Biochemist: The target is the IIB subunit of a Lactobacillus PTS glucose/sucrose transporter, possibly just one domain of it. The site spans helical surface, neighbouring loops and short stretches of strand. The binder is a nanobody, numbered sequentially rather than by an antibody scheme.

Target: MNSNYQEVAKKILVAVGGAENIDEVFNCIARLRFYLKDSNKINYQELELIPEVSESKFEDGQLQILLGQDVEKYYQVLINLMKQTDANRGVKKMSKADEKKKTS

Starting nanobody: QVQLQESGGGSVQAGGSLTLSCAASGYLENRRKMGWFRQAPGKENEGVAAIRVSTGRTTYADSVKGRFTISRDNAKDTVYLRMNSLKPEDTAIYYCASWYKSPSGATVEIYWGQGTQVTVSS

How do they fit together?

Structural biologist: The structures, and every verdict on whether binding rises, falls or holds, are computed rather than measured. The nanobody's Phe37, Trp99 and Ile110 gather around Pro51 in a target loop. Its Lys33 pairs with target Glu48, Thr59 rests on the same helix, and Lys101 lies against target Ser54. Framework residues Glu44 and Asn45 reach another helix, around target Lys10 and Lys11.

Biochemist: What does K33R, in CDR1, do?

Structural biologist: Predicted binding is weaker. The nanobody's Lys33 makes a salt bridge with target Glu48 and a hydrogen bond to its backbone. Arginine keeps the charge, but this variant cannot be placed reliably on the target. Perhaps its broader tip fits poorly in these surroundings.

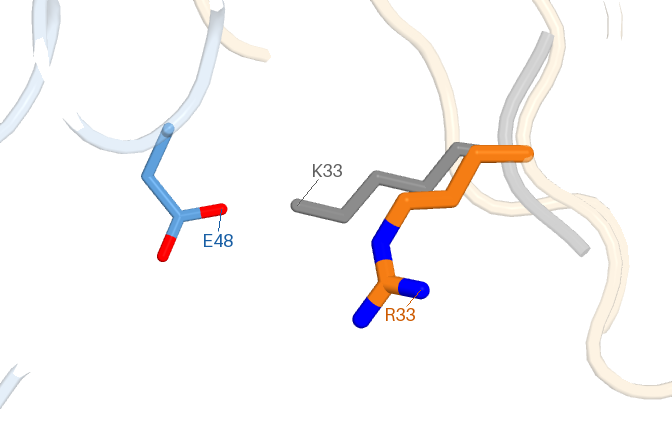
K33R laid onto the earlier pose beside target Glu48, with the old side chain gray, the new one orange and target residues blue. Each close-up shows one of several predicted models, with close polar atoms joined by dashes; some don't hold up in repeat predictions, and the text doesn't count them.

Biochemist: And K33M?

Structural biologist: It also underperforms the starting design in silico. Methionine has roughly lysine's reach but no charge, so it cannot form the salt bridge with target Glu48. That is a plausible cause, though the variant's pose is uncertain.

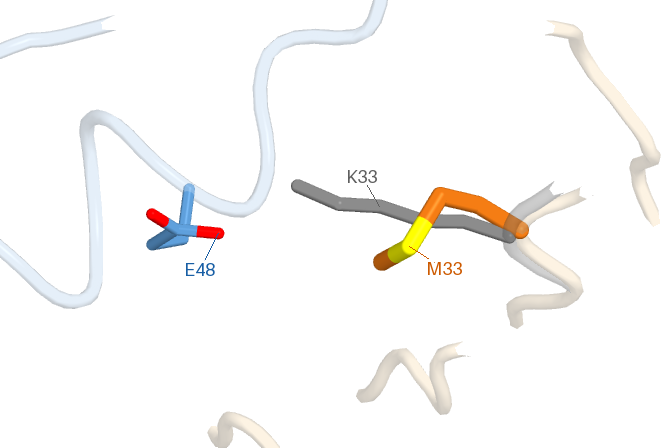
K33M laid onto the earlier pose, with target Glu48.

Biochemist: What about I110A, in CDR3?

Structural biologist: Predicted affinity decreases. The nanobody's Ile110 sits against the ring of target Pro51, and alanine probably leaves that nonpolar surface less covered. No dependable pose emerges to confirm it.

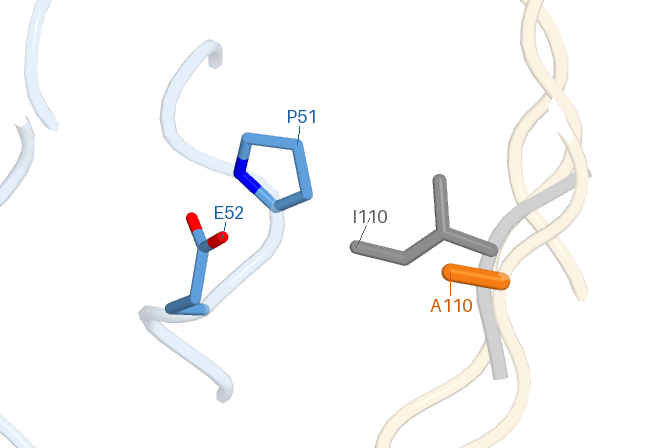
I110A, with target Pro51 and Glu52.

Biochemist: How does A50E, in CDR2, fare?

Structural biologist: It is a poorer predicted binder. The nanobody's Ala50 only grazes target Leu49. The variant's placement is unclear, but glutamate would bring bulk and negative charge next to a leucine and near target Glu48, a likely mismatch.

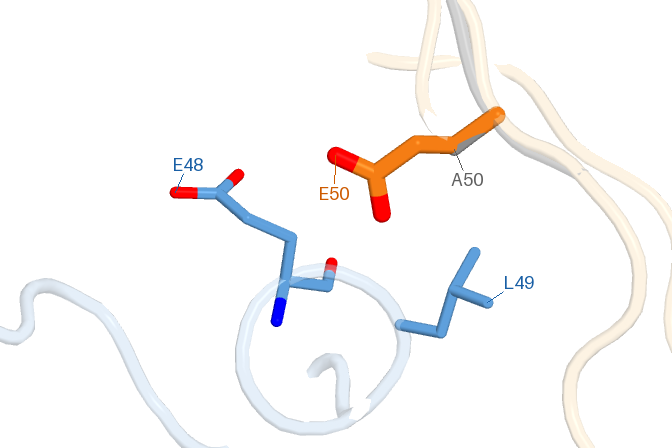
A50E laid onto the earlier pose, with target Glu48 and Leu49.

Biochemist: Suppose we combine K33R+T107V+V108T?

Structural biologist: Predicted binding is weaker, and the pose is unresolved. Besides replacing the lysine that pairs with target Glu48, this alters CDR3, where Thr107 has no consistent contact and Val108 brushes target Pro51 and Ser54. Those swaps trade hydroxyl and methyl groups, and evidently do not offset the arginine.

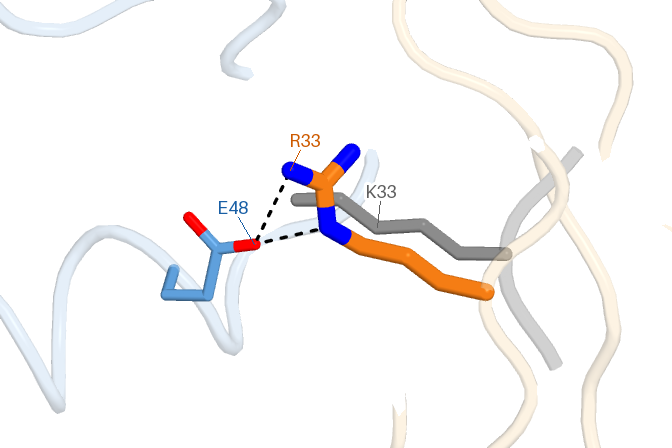
K33R from the combined variant, with target Glu48.

Biochemist: What happens with I110L?

Structural biologist: It underperforms in silico. Leucine matches isoleucine in size and hydrophobicity but branches farther from the backbone. With no trustworthy pose I can only infer that, as the alanine also suggests, the fit against target Pro51 depends on shape.

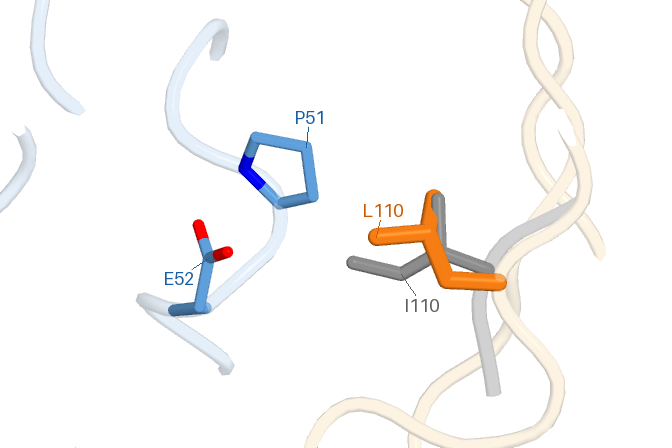
I110L laid onto the earlier pose, with target Pro51 and Glu52.

Biochemist: And T59K, in CDR2?

Structural biologist: Predicted affinity decreases. The nanobody's Thr59 nestles against target Gln45, Glu48 and Leu49. Lysine might seem a partner for that glutamate, but a long, charged chain may not suit this close contact. The variant has no settled position.

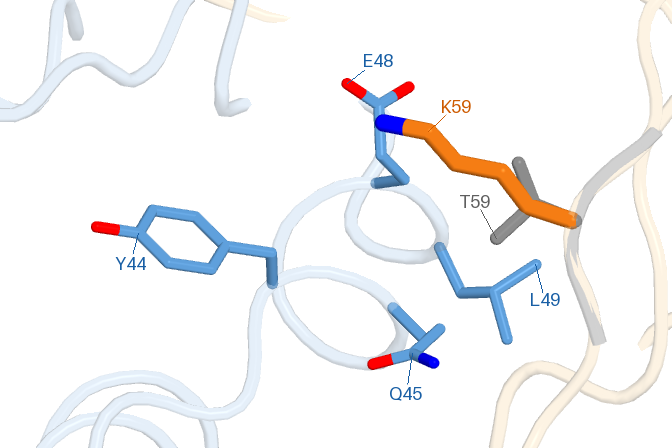
T59K laid onto the earlier pose, with target Tyr44, Gln45, Glu48 and Leu49.

Biochemist: What comes of K33R+W99Y+I110H?

Structural biologist: A poorer predicted binder, again without a reliable pose. The nanobody's Trp99 and Ile110 both cover target Pro51, and their more polar replacements may do that less well. The partner of target Glu48 changes too, so no single swap can take the blame.

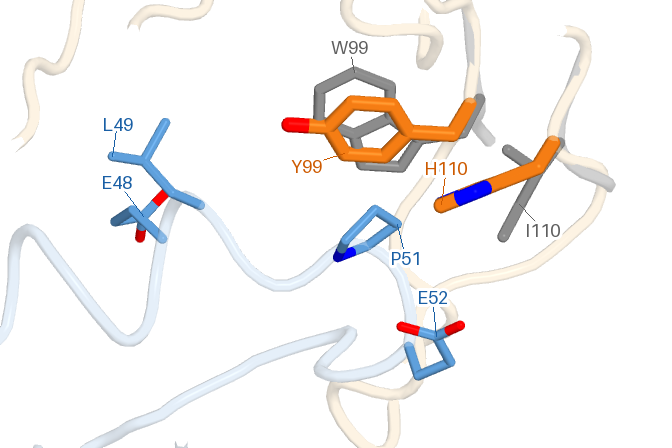
I110H and W99Y laid onto the earlier pose, with target Glu48, Leu49, Pro51 and Glu52.

Biochemist: How about K33H?

Structural biologist: Predicted binding is weaker. Histidine is shorter than lysine and mostly uncharged at neutral pH, so it probably cannot sustain the salt bridge to target Glu48. Where this variant sits is uncertain.

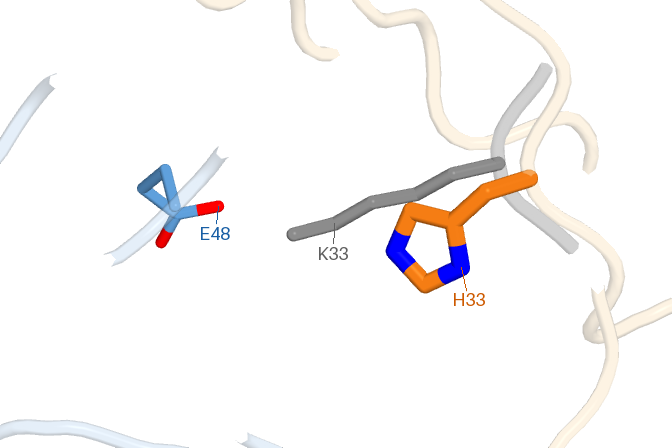
K33H, with target Glu48.

Biochemist: And T59D?

Structural biologist: It underperforms in silico, leaving the starting design as the current lead. No firm pose emerges, but aspartate would put negative charge against target Glu48 and Leu49. Since lysine also loses here, the nanobody's compact, neutral threonine seems to suit this helix better than either charge.

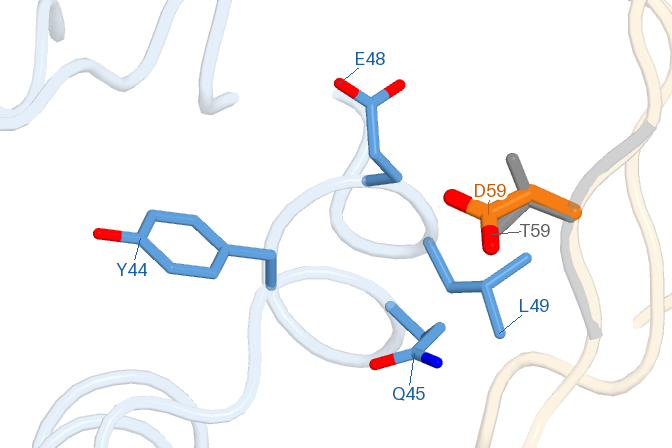
T59D laid onto the earlier pose, with target Tyr44, Gln45, Glu48 and Leu49.

Biochemist: What does K33R+G105R+V108T give?

Structural biologist: Predicted binding is stronger, and this variant becomes the current lead with all three swaps. The nanobody's Arg33 keeps the salt bridge to target Glu48, though not lysine's hydrogen bond to the backbone. In CDR3, Gly105 has no regular contact, whereas Arg105 hydrogen-bonds through its own backbone to target Ser54. Thr108 gives up valine's faint contacts. The other two swaps appear together in a losing variant, which points toward G105R, but that variant also carries T107V, so the credit is not isolated.

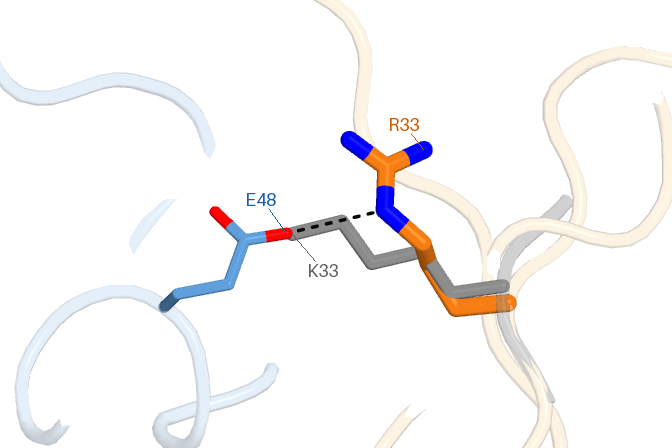
K33R from this three-swap variant, with target Glu48.

Biochemist: On that background, what does W99S do?

Structural biologist: Predicted affinity decreases sharply. In CDR3, Trp99 lies against target Pro51, and aromatic rings make good partners for proline. Serine offers almost none of that surface, which probably explains both the loss and the lack of a convincing pose.

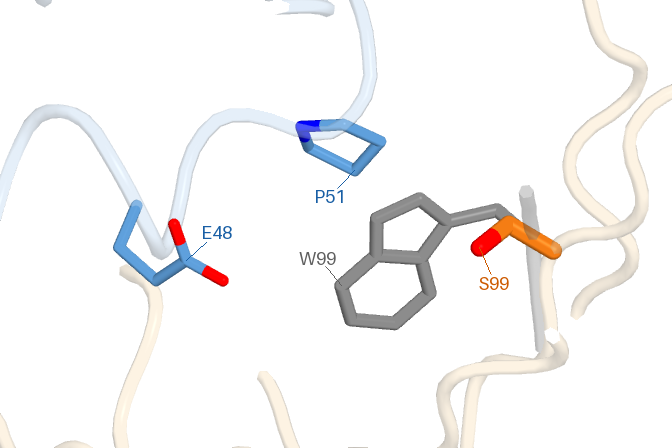
W99S laid onto the earlier pose, with target Glu48 and Pro51.

Biochemist: And S102T, also in CDR3?

Structural biologist: It is a poorer predicted binder than the current lead. The nanobody's Ser102 only skims target Ser54 and Leu66, and threonine adds just a methyl group. The variant's pose is doubtful, and the contacts do not explain the drop.

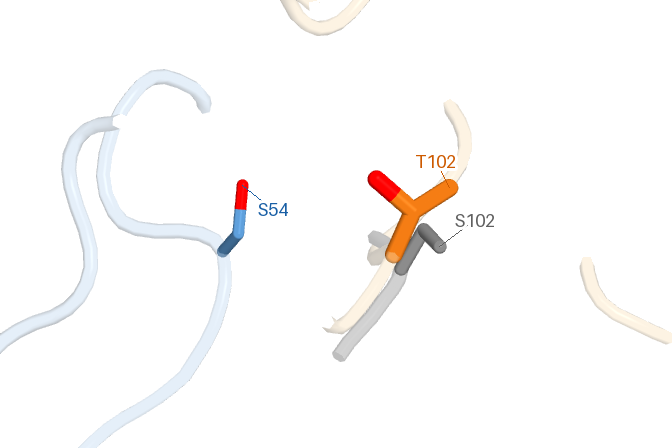
S102T, with target Ser54.

Biochemist: What about A106N, in the same loop?

Structural biologist: It outperforms the current lead in silico by a wide margin and replaces it. The nanobody's Ala106 makes only glancing contact with target Ser54, Leu67 and Gly68. Asn106 rests on target Asp70 and hydrogen-bonds to its backbone, something a methyl side chain cannot do. The pose also shifts: the nanobody's Arg33 gains hydrogen bonds to the backbone of target Glu48 and Val53, and its Arg52 to that of Ser54. The benefit may come from this reseating as much as from the amide's own bond.

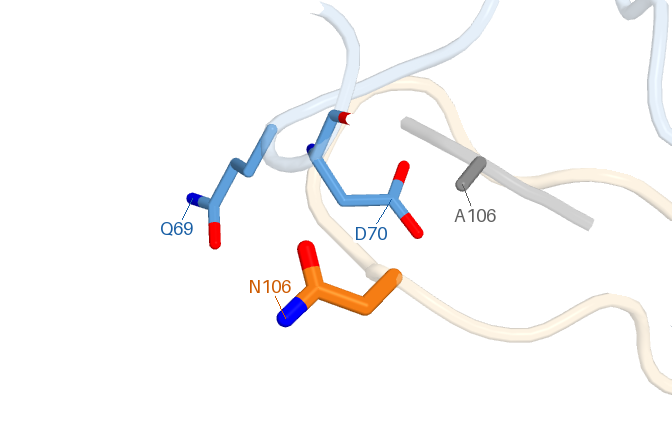
A106N, with the old binder laid onto the new pose and target Gln69 and Asp70 shown.

Biochemist: What if R105G restores the original glycine?

Structural biologist: Predicted binding is weaker, so the arginine stays. In the current lead it only brushes target Gly68 and Gln69, and glycine's contacts, with Ser54 and Leu66 through Gly68, are also faint. The larger changes lie elsewhere. The nanobody's Arg57 loses a salt bridge to target Glu48, and its Arg52 and Lys101 lose hydrogen bonds with Ser54, although new ones form to target Lys11, Glu52 and Gln69. Arg105 may help indirectly, by keeping CDR3 less flexible than glycine does.

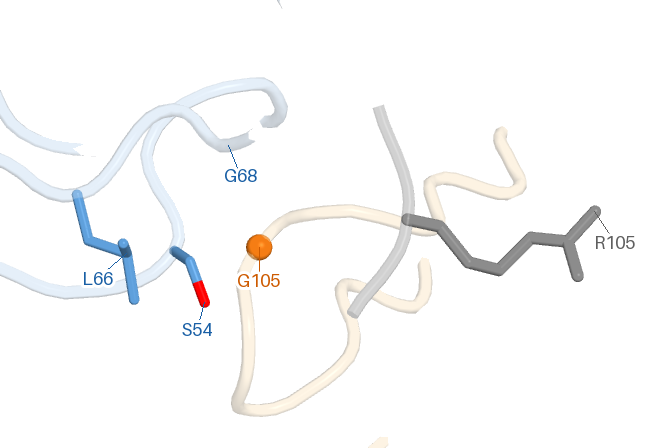
R105G, with the old binder laid onto the new pose and target Ser54, Leu66 and Gly68 shown.

Biochemist: How does K101W, in CDR3, compare?

Structural biologist: Predicted affinity increases, making this the current lead. The nanobody's Lys101 lies against target Glu52 and Ser54, with hydrogen bonds to Ser54 and the Leu67 backbone. Tryptophan instead spreads over target Ser54, Leu66, Leu67 and Gly68, a partly nonpolar patch that plausibly suits a broad, flat ring.

Elsewhere, the nanobody's Glu44 regains its salt bridge to target Lys10, Asn45 bonds to Lys11, and Asn106 settles against Gly68. Hydrogen bonds are lost from the nanobody's Arg52, Asp62 and Asn106 to target Ser54, Asn43 and Asp70, respectively. The added packing and framework contacts seem to outweigh those losses.

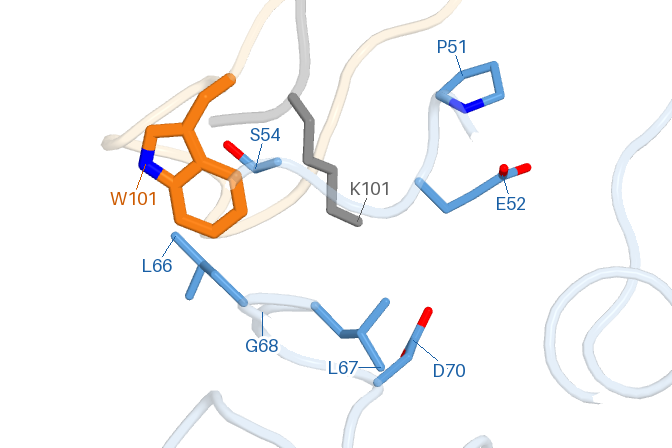
K101W, with target Pro51, Glu52, Ser54, Leu66, Leu67, Gly68 and Asp70.

Biochemist: What does W101F do there?

Structural biologist: It underperforms in silico. Phenylalanine still covers target Ser54, Leu66 and Gly68 but no longer reaches Leu67. The nanobody's Asp62 also moves away from the like-charged target Glu46, yet that is not enough to compensate. The full breadth of tryptophan's ring system appears to matter.

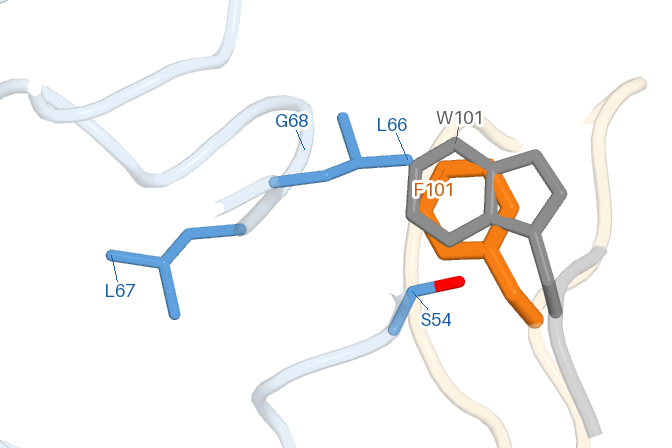
W101F, with target Ser54, Leu66, Leu67 and Gly68.

Biochemist: And N106W?

Structural biologist: Predicted binding is about the same, and the current lead keeps its asparagine. The nanobody's Asn106 lies against target Gly68 and Gln69, while tryptophan reaches over to target Ile29 and Ala30. Both make the same backbone-to-backbone hydrogen bond with Gln69. That shared bond, with one packing surface traded for another, may explain the tie.

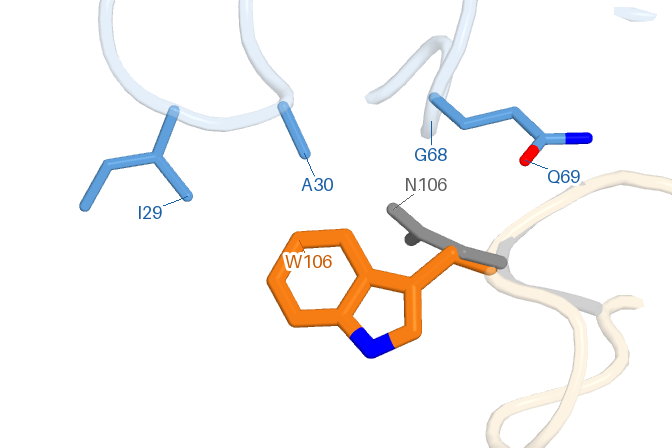
N106W, with target Ile29, Ala30, Gly68 and Gln69.

Biochemist: What about R33Y?

Structural biologist: It is a far poorer predicted binder, with no credible pose. In the current lead, Arg33 lies along target Glu48, forms a salt bridge with it, and hydrogen-bonds to the backbone of Glu48 and Val53. A neutral, rigid tyrosine is unlikely to reproduce that network. As with methionine and histidine, the missing positive charge is a probable cause.

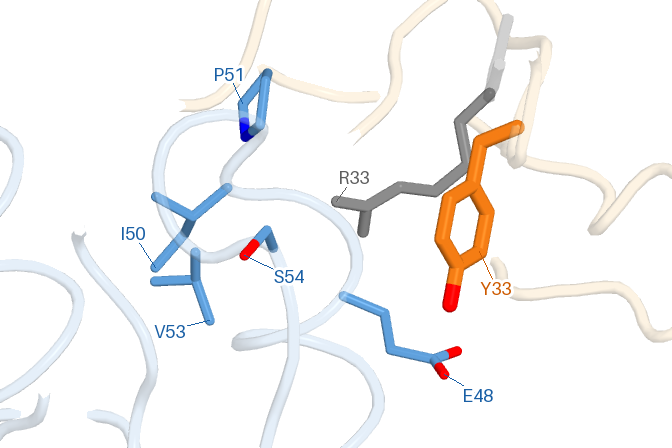
R33Y, with target Glu48, Ile50, Pro51, Val53 and Ser54.

Biochemist: Which design comes out best overall?

Structural biologist: The one carrying K33R+K101W+G105R+A106N+V108T. Its predicted binding is far stronger than the starting design's, and its interface is modelled with confidence.

Final nanobody: QVQLQESGGGSVQAGGSLTLSCAASGYLENRRRMGWFRQAPGKENEGVAAIRVSTGRTTYADSVKGRFTISRDNAKDTVYLRMNSLKPEDTAIYYCASWYWSPSRNTTEIYWGQGTQVTVSS

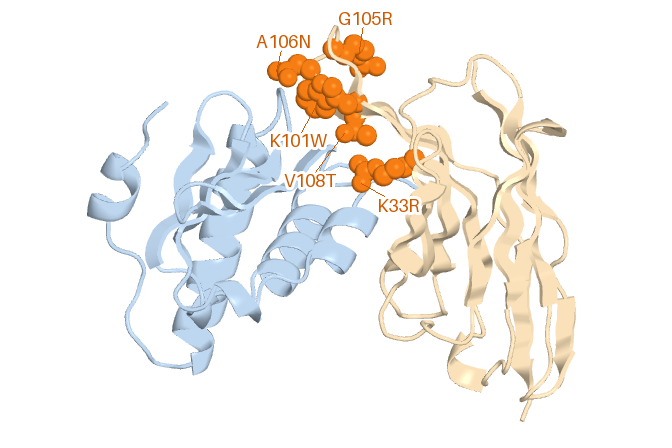
The whole final complex, with the target pale blue, the binder pale orange and the side chains that differ from the start as orange spheres.

Biochemist: So what does this target want from a binder?

Structural biologist: The predictions favor a long, positive side chain at nanobody position 33, facing target Glu48, which also pairs with the nanobody's Arg52 in the final model. Lysine does better in the starting background, while arginine serves alongside the remodelled CDR3. Around target Pro51 they favor close nonpolar packing, with Trp99 and Ile110 supported by Phe37 and Thr108.

On the target patch formed by Ser54 and Leu66 through Gly68, tryptophan at nanobody position 101 beats both lysine and phenylalanine. Position 106 meets the target loop around Gln69, where asparagine is much preferred to alanine and tryptophan does about as well as asparagine. Arginine is favored over glycine at 105 despite little direct contact, and compact, neutral Thr59 suits the target helix.

The predictions argue against neutral residues at nanobody position 33, charges at 59, glutamate at 50, and shrinking or reshaping the side chains over target Pro51. Even conservative swaps such as I110L and S102T lower predicted affinity, so chemical similarity is no guarantee of a fit at this site.